A binder for this site on ureidoglycolate lyase/seryl-tRNA synthetase faces a mixed surface of strands, loops and a little helix. Hydrophobic side chains lie among charges of both signs, and the problem is to cover the former without stranding the latter. All structures and shifts in binding described here are computed, and none is measured.

Target sequence: MSKAIDYLNPGLPRGLRRVTMPVVDATPATLAGYGKLVADPAECEVEIVPWPATGKRPIDPGTGDEGGTTEGVFVSEWRGDILYGSNEAVGGHYVLAYATDPQDAREDATHRPDRMLLWHANYHPDGGQLFFPLDNKPFYVPLSLPGDDITPEKFVCFRFDGRQGLYIHPNIWHEGVFTLEGTQRFFDKQGAVHARVSVEFAAEFGCLLEAPVVNRPAQ

Starting minibinder, 88 residues: SYIFEGLPEPASEDPEEWERQKRRLKRKAEEALERFKREVLADDPDFEFGVDVEKGFGRAVLILKLSRKFSSDELRRLANLIDEYLAR

A model of the two together, with the target as the first chain:
């Protein structure tokens, strides 16, 4: 059995090498194969795959219960150097990213983050996921095409302007939605308890993924 | 059900103050939903809602139980109305 992942205290060692993701504007062309831009969540159907093919990576413990879809609000929030994600509809609470080495990250830091260091990603073979921004602010979504042979270098960080949402196809590697500053809310539609397959970049590859925060207005 | 995490205030650790906090937040959210029903949903007689308040991740969390699905514009207008009434 796989060990359960501690999403709030991942235990990351100091000084991990960083693999910088290219940052790409999200357009219909650039998103092809990953997902779709969504102008209206009411017209977006979430794909459900009741009998997904078993891959080489294990399903995370406690996931994979087939129960239709759940709608909730995903909150993406910086608390100092730490970017948190949460969705109470599914009981999820996660560290999405760090602004600095995880051993040095502080919730009471006062400077604006200028980068995001990602430690985990996942995919769901049994369904897709919709994120639609409620606060109309720019955000990032790191994504990779399907494959259990995933590597850190296969990730692309997509930049959204906050007017449209993202529908992520089943089997696409992702890790929520990353606000560039402050707090953002997203309408989040997914399987009620979907199968999840994870990668932990530190444990498997000795690295973190890095995305620079760009195009922020000066204060 | 939709869960609104975005309230600016921590959940009180004092049981009596927590009960007062819950009642206050529930009232404000209900007022926002009544205005939403009136102004956005044209007083749709089939729209029903419920509001609960619980603790989540150290904060007060609104749990909205809504009897129908909404478009993107409706969701954004609901979010904005909740923010407005909680700030009052």

Round 1 puts glycine in place of Ser72, in the binder's second helix, and the design ranks far better. Serine rests against target Pro41 and Phe132, whereas glycine hydrogen-bonds through its backbone to target Asp40. Losing the side chain may let the helix settle closer. This design becomes the incumbent, the best so far and the base for further changes.

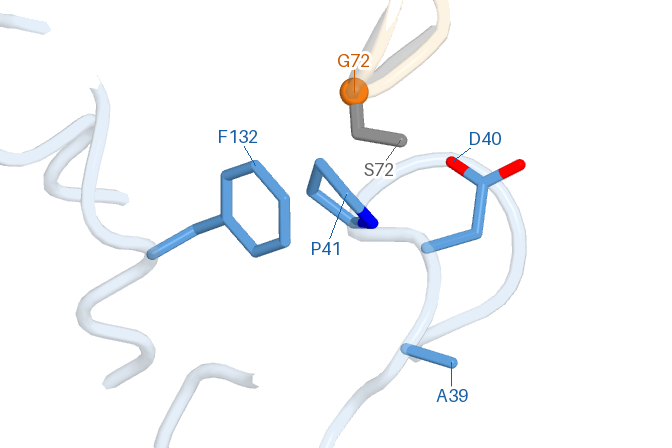
Glycine in place of Ser72 near target Asp40, Pro41 and Phe132, with the old residue gray, the new orange and the target blue. The close-ups each come from a single predicted structure, whose polar contacts are dashed; the text goes by what most predictions agree on, which may be fewer bonds.

With lysine in place of Gly72, round 2 ranks far worse. Where glycine bonds to target Asp40, lysine leaves the binder with no reliable placement, probably because a long side chain does not fit.

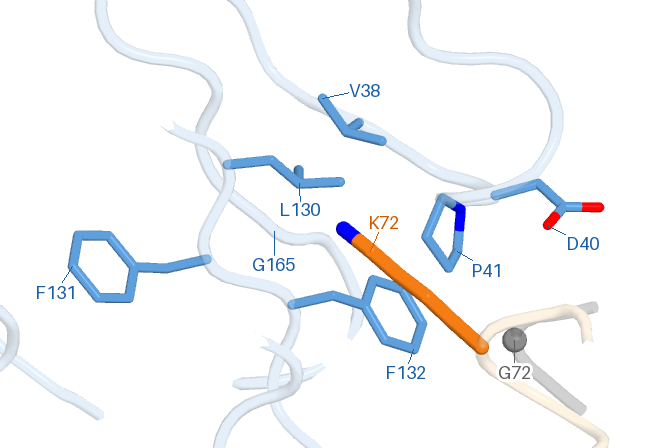
Lysine in place of Gly72, overlaid on the earlier pose near target Asp40, Pro41 and Phe132.

Round 3 tries glutamate in place of Gly72 and ranks far lower. Again the binder's position is uncertain. Since both charges fare badly, bulk seems a likelier cause than repulsion from target Asp40. Glycine stays.

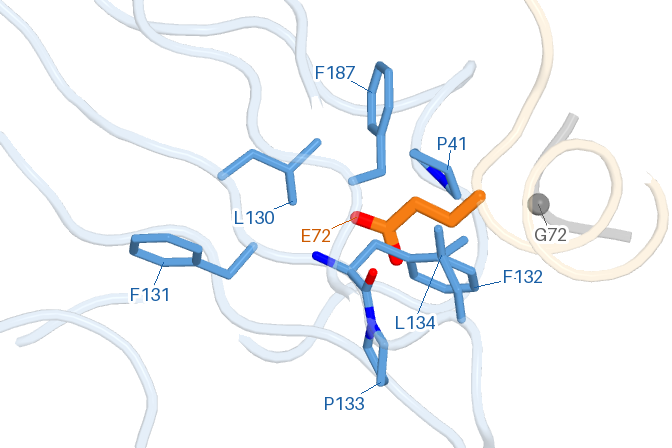
Glutamate in place of Gly72, overlaid on the earlier pose near target Pro41, Phe132 and Leu134.

Phenylalanine in place of Leu75, in round 4, is predicted to impair binding. This second-helix residue still meets target Phe187 and now reaches Leu134, while binder Tyr2 gains a hydrogen bond to target Glu71. The added contacts do not explain the decline, and leucine is retained.

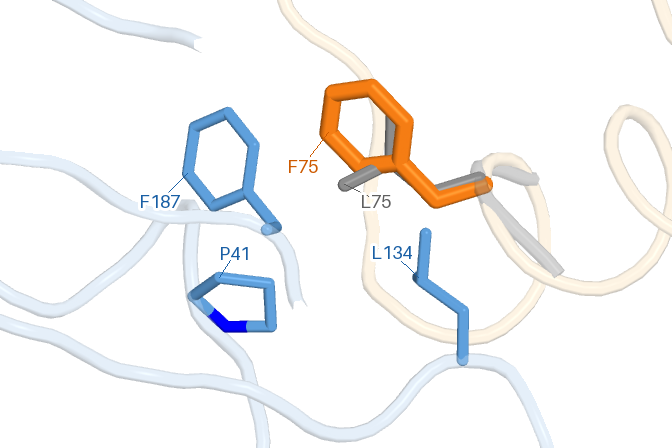
Phenylalanine in place of Leu75, with target Pro41, Leu134 and Phe187.

Round 5, arginine in place of Gly56 on the binder's second strand, ranks better. Glycine only grazes target Glu88 and His93, but arginine hydrogen-bonds to the Glu88 backbone, plausibly anchoring the strand to that loop. Binder Leu75 also picks up contact with target Pro41. The change is kept.

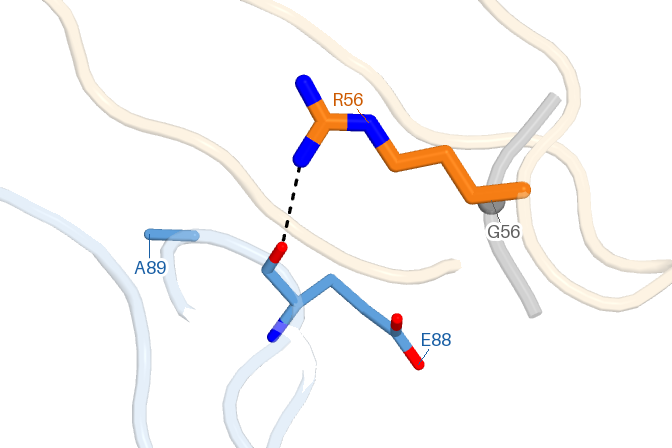
Arginine in place of Gly56 near target Glu88 and Ala89, with the old binder overlaid on the new pose.

Round 6 combines methionine in place of Leu41 with glutamate in place of Asp83, and the ranking hardly moves. Binder loop position 41 makes no lasting target contact either way, and either acid at 83 forms a salt bridge with target Arg185. The incumbent stands.

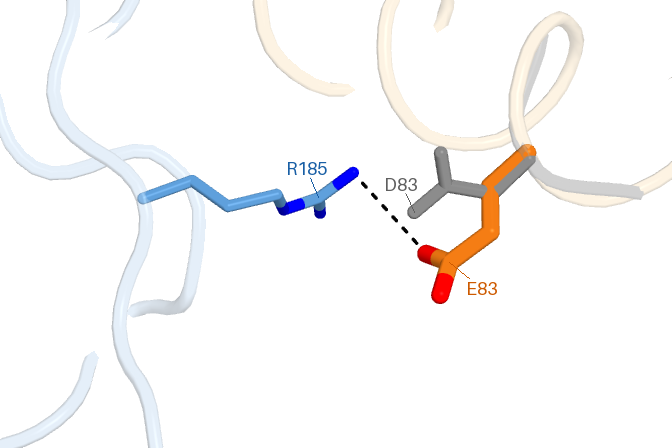
Glutamate in place of Asp83, with target Arg185.

In round 7, leucine in place of Arg76 is predicted to impair binding severely. From the second helix, arginine lies against target Phe132, Leu134 and Asn136, hydrogen-bonding to Asn136 and to the backbones of Pro133, Gly162 and Arg163. Leucine's side chain cannot donate such bonds, which may be why no dependable complex emerges.

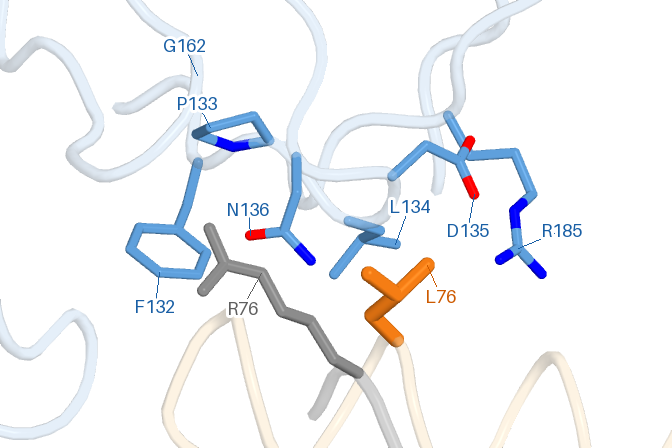
Leucine in place of Arg76, overlaid on the earlier pose near target Pro133, Asn136 and Gly162.

Isoleucine in place of Phe4 ranks higher in round 8 and is carried forward. Both residues pair the binder's first strand with target Glu71 and Val73, backbone to backbone, and both touch target Ala89. The contacts offer no explanation, though beta-branched isoleucine may favor the strand conformation.

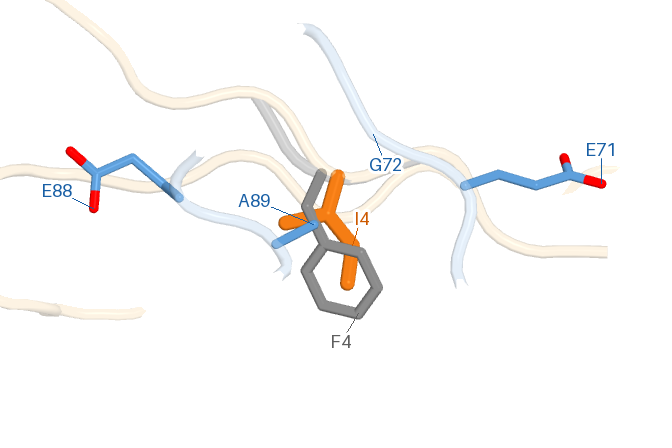
Isoleucine in place of Phe4, with target Glu71, Gly72, Glu88 and Ala89.

Round 9 sets glutamine in place of Gly72 and ranks far worse. The incumbent's glycine now only brushes target Asp40, Pro41 and Phe132, yet the variant cannot be placed with confidence. Glutamine is neutral, which strengthens the case for crowding.

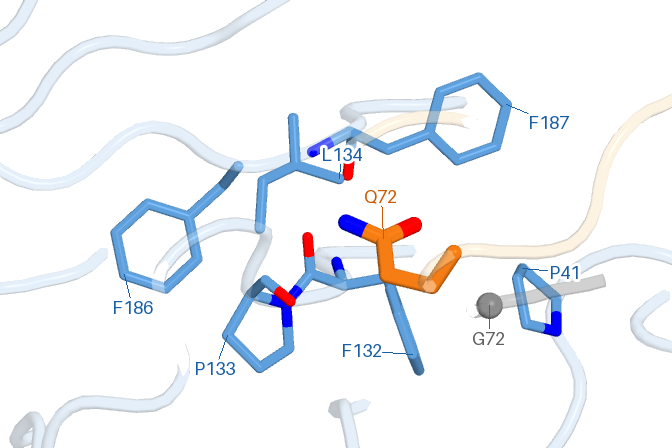
Glutamine in place of Gly72, overlaid on the earlier pose near target Pro41, Phe132 and Phe187.

With isoleucine in place of Phe57, round 10 ranks about level with the incumbent. The ring, on a binder loop, skims target Glu88, Gly91 and His93, while isoleucine skims only His93. Such light contact apparently matters little, and phenylalanine remains.

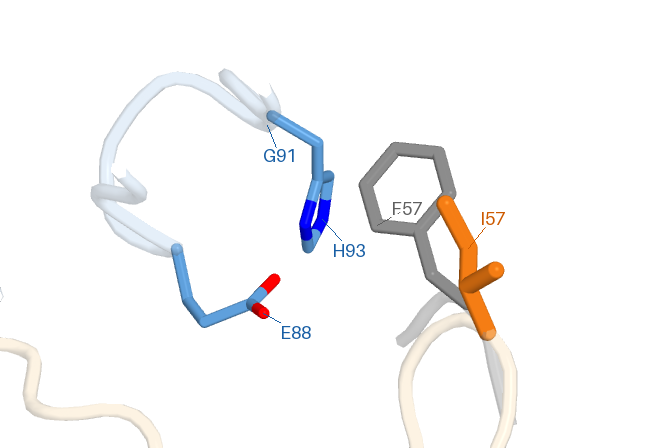
Isoleucine in place of Phe57, with target Glu88, Gly91 and His93.

Round 11, glutamate in place of Arg76, ranks far lower and yields no trustworthy pose. A carboxylate cannot replace arginine as a donor to the backbone carbonyls of target Pro133, Gly162 and Arg163. Together with the leucine result, this suggests that those hydrogen bonds hold the helix in position.

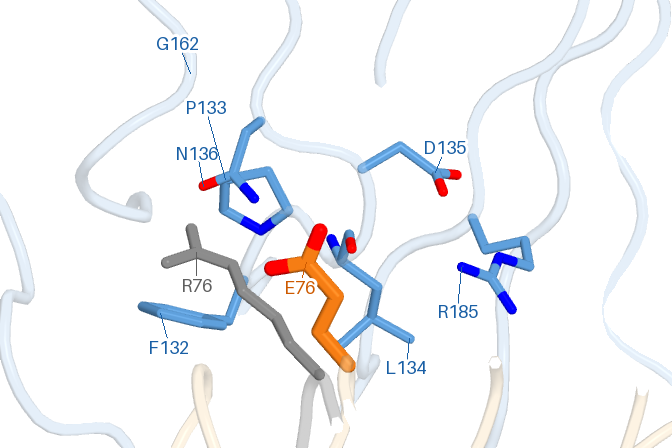
Glutamate in place of Arg76, overlaid on the earlier pose near target Pro133, Asp135 and Gly162.

Round 12 brings glutamate in place of Ile3 and tyrosine in place of Gly6, and ranks far worse. Ile3 packs against target Phe187, whereas glutamate scarcely reaches target Glu71. Position 6 trades a faint contact with target Glu88 for packing on Val73.

The first strand appears to slip. Binder Ile4 loses its backbone bonds to target Glu71 and Val73 and moves from Ala89 to Phe187. Binder Glu5 now pairs with the Val73 backbone, and binder Leu7 meets target Glu88. Neither change can be blamed alone.

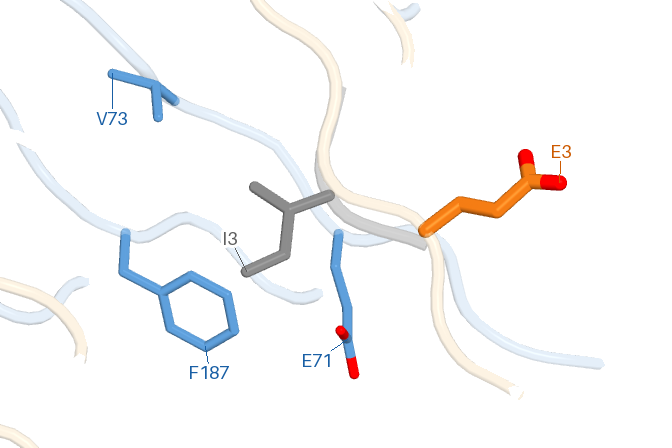
Glutamate in place of Ile3, with target Glu71, Val73 and Phe187.

Arginine in place of Ser1 and serine in place of Gly72, together in round 13, are predicted to impair binding greatly. The incumbent's Ser1 hydrogen-bonds to target Glu71, but the variant has no reliable pose to compare. Round 1 casts suspicion on serine at 72, although the arginine may contribute.

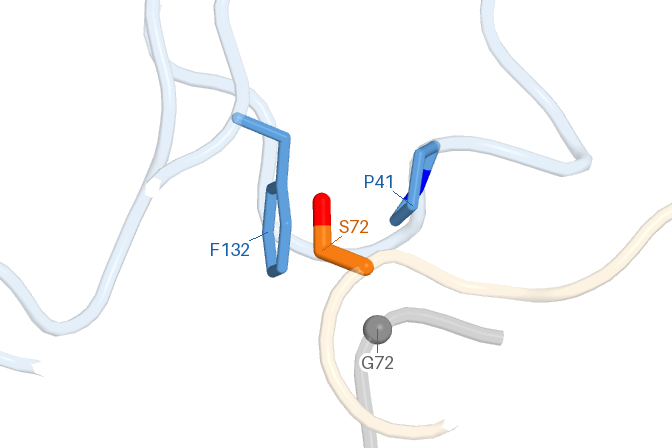
Serine in place of Gly72, overlaid on the earlier pose near target Pro41 and Phe132.

In round 14, arginine in place of Ser71 leaves the ranking essentially unchanged. The loop serine lies at the fringe of target Asp40, Pro41 and Ala42. Arginine rests against Asp40 without forming a salt bridge, and is not adopted.

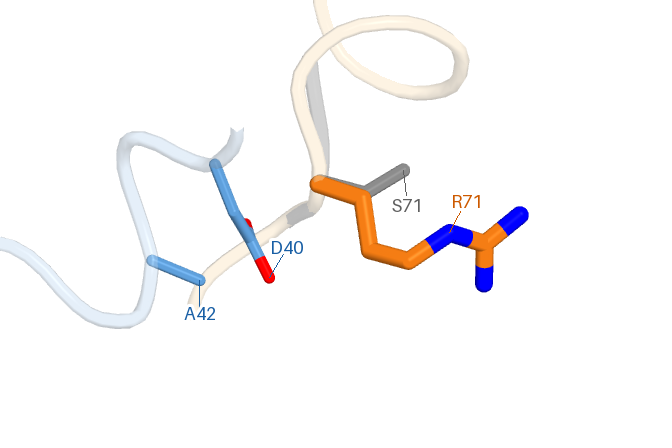
Arginine in place of Ser71, with target Asp40 and Ala42.

Round 15 pairs glutamine in place of Tyr2 with lysine in place of Arg59, and ranks better. Position 2 stays in marginal contact with target Glu71. On the third strand, lysine forms a salt bridge with target Glu88, which arginine only grazes. That bridge is a plausible cause, but the changes are not tested separately. Both enter the incumbent.

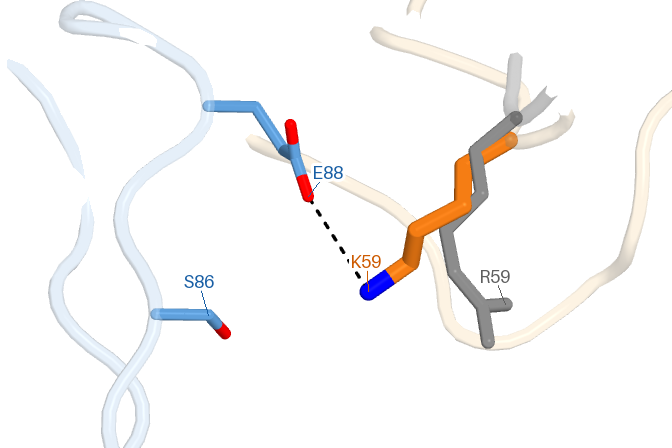
Lysine in place of Arg59, with target Ser86 and Glu88.

Lysine in place of Glu5 ranks lower in round 16. Either side chain lies against target Val73 from the first strand, but binder Phe57 loses its packing with target His93. Given the indifference in round 10, that loss is a doubtful explanation. Glutamate is retained.

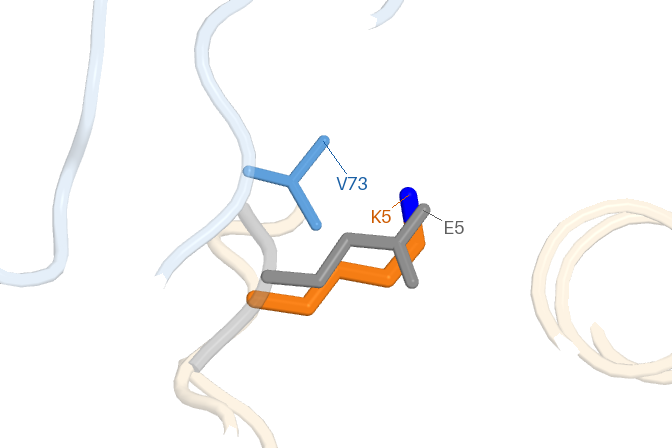
Lysine in place of Glu5, with target Val73.

Round 17 tries valine in place of Leu75 and ranks far worse. Leucine spans target Pro41 and Phe187, while valine meets only Leu134. Valine is shorter and less suited to a helix, and since phenylalanine also ranks lower, shape seems to matter beyond hydrophobicity.

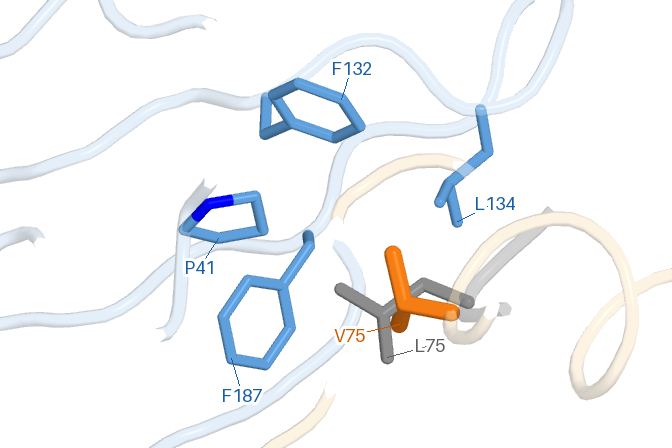
Valine in place of Leu75, with target Pro41, Phe132, Leu134 and Phe187.

With glutamate in place of Ala79, round 18 ranks far lower. Alanine's backbone, in the second helix, hydrogen-bonds to target Arg185, and the variant finds no convincing placement. Although an acid might attract that arginine, the helix may sit too close to accommodate it.

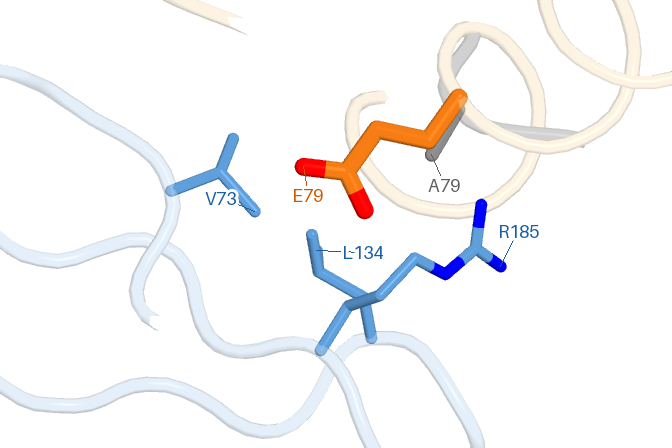
Glutamate in place of Ala79, overlaid on the earlier pose near target Val73, Leu134 and Arg185.

The best design overall is the incumbent from round 15, carrying Gln2, Ile4, Arg56, Lys59 and Gly72. It ranks far better than the start, and its interface is predicted with confidence.

Final sequence: SQIIEGLPEPASEDPEEWERQKRRLKRKAEEALERFKREVLADDPDFEFGVDVEKRFGKAVLILKLSRKFSGDELRRLANLIDEYLAR

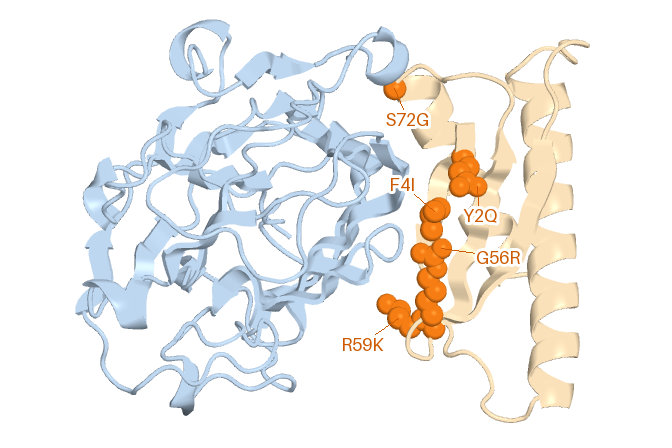
The whole final complex, with the target pale blue, the binder pale orange and side chains that differ from the start as orange spheres.

The predictions favor a binder whose second helix fits closely: glycine at 72, leucine at 75 against target Pro41 and Phe187, and arginine at 76 bonding to the target backbone at Pro133, Gly162 and Arg163. Further along, a small alanine at 79, asparagine at 80 and an acid at 83 engage target Arg185.

They also favor a first strand paired with target Glu71 and Val73, with isoleucine at 4 and, less certainly, a hydrophobic residue at 3 against target Phe187. Target Glu88 is met by arginine at 56 on its backbone and lysine at 59 on its charge. Binder positions 41, 57 and 71 tolerate the substitutions tried. The changes to avoid, on these predictions, are added bulk at 72, phenylalanine or valine at 75, loss of arginine at 76, glutamate at 79, lysine at 5 and combinations that shift the strand pairing.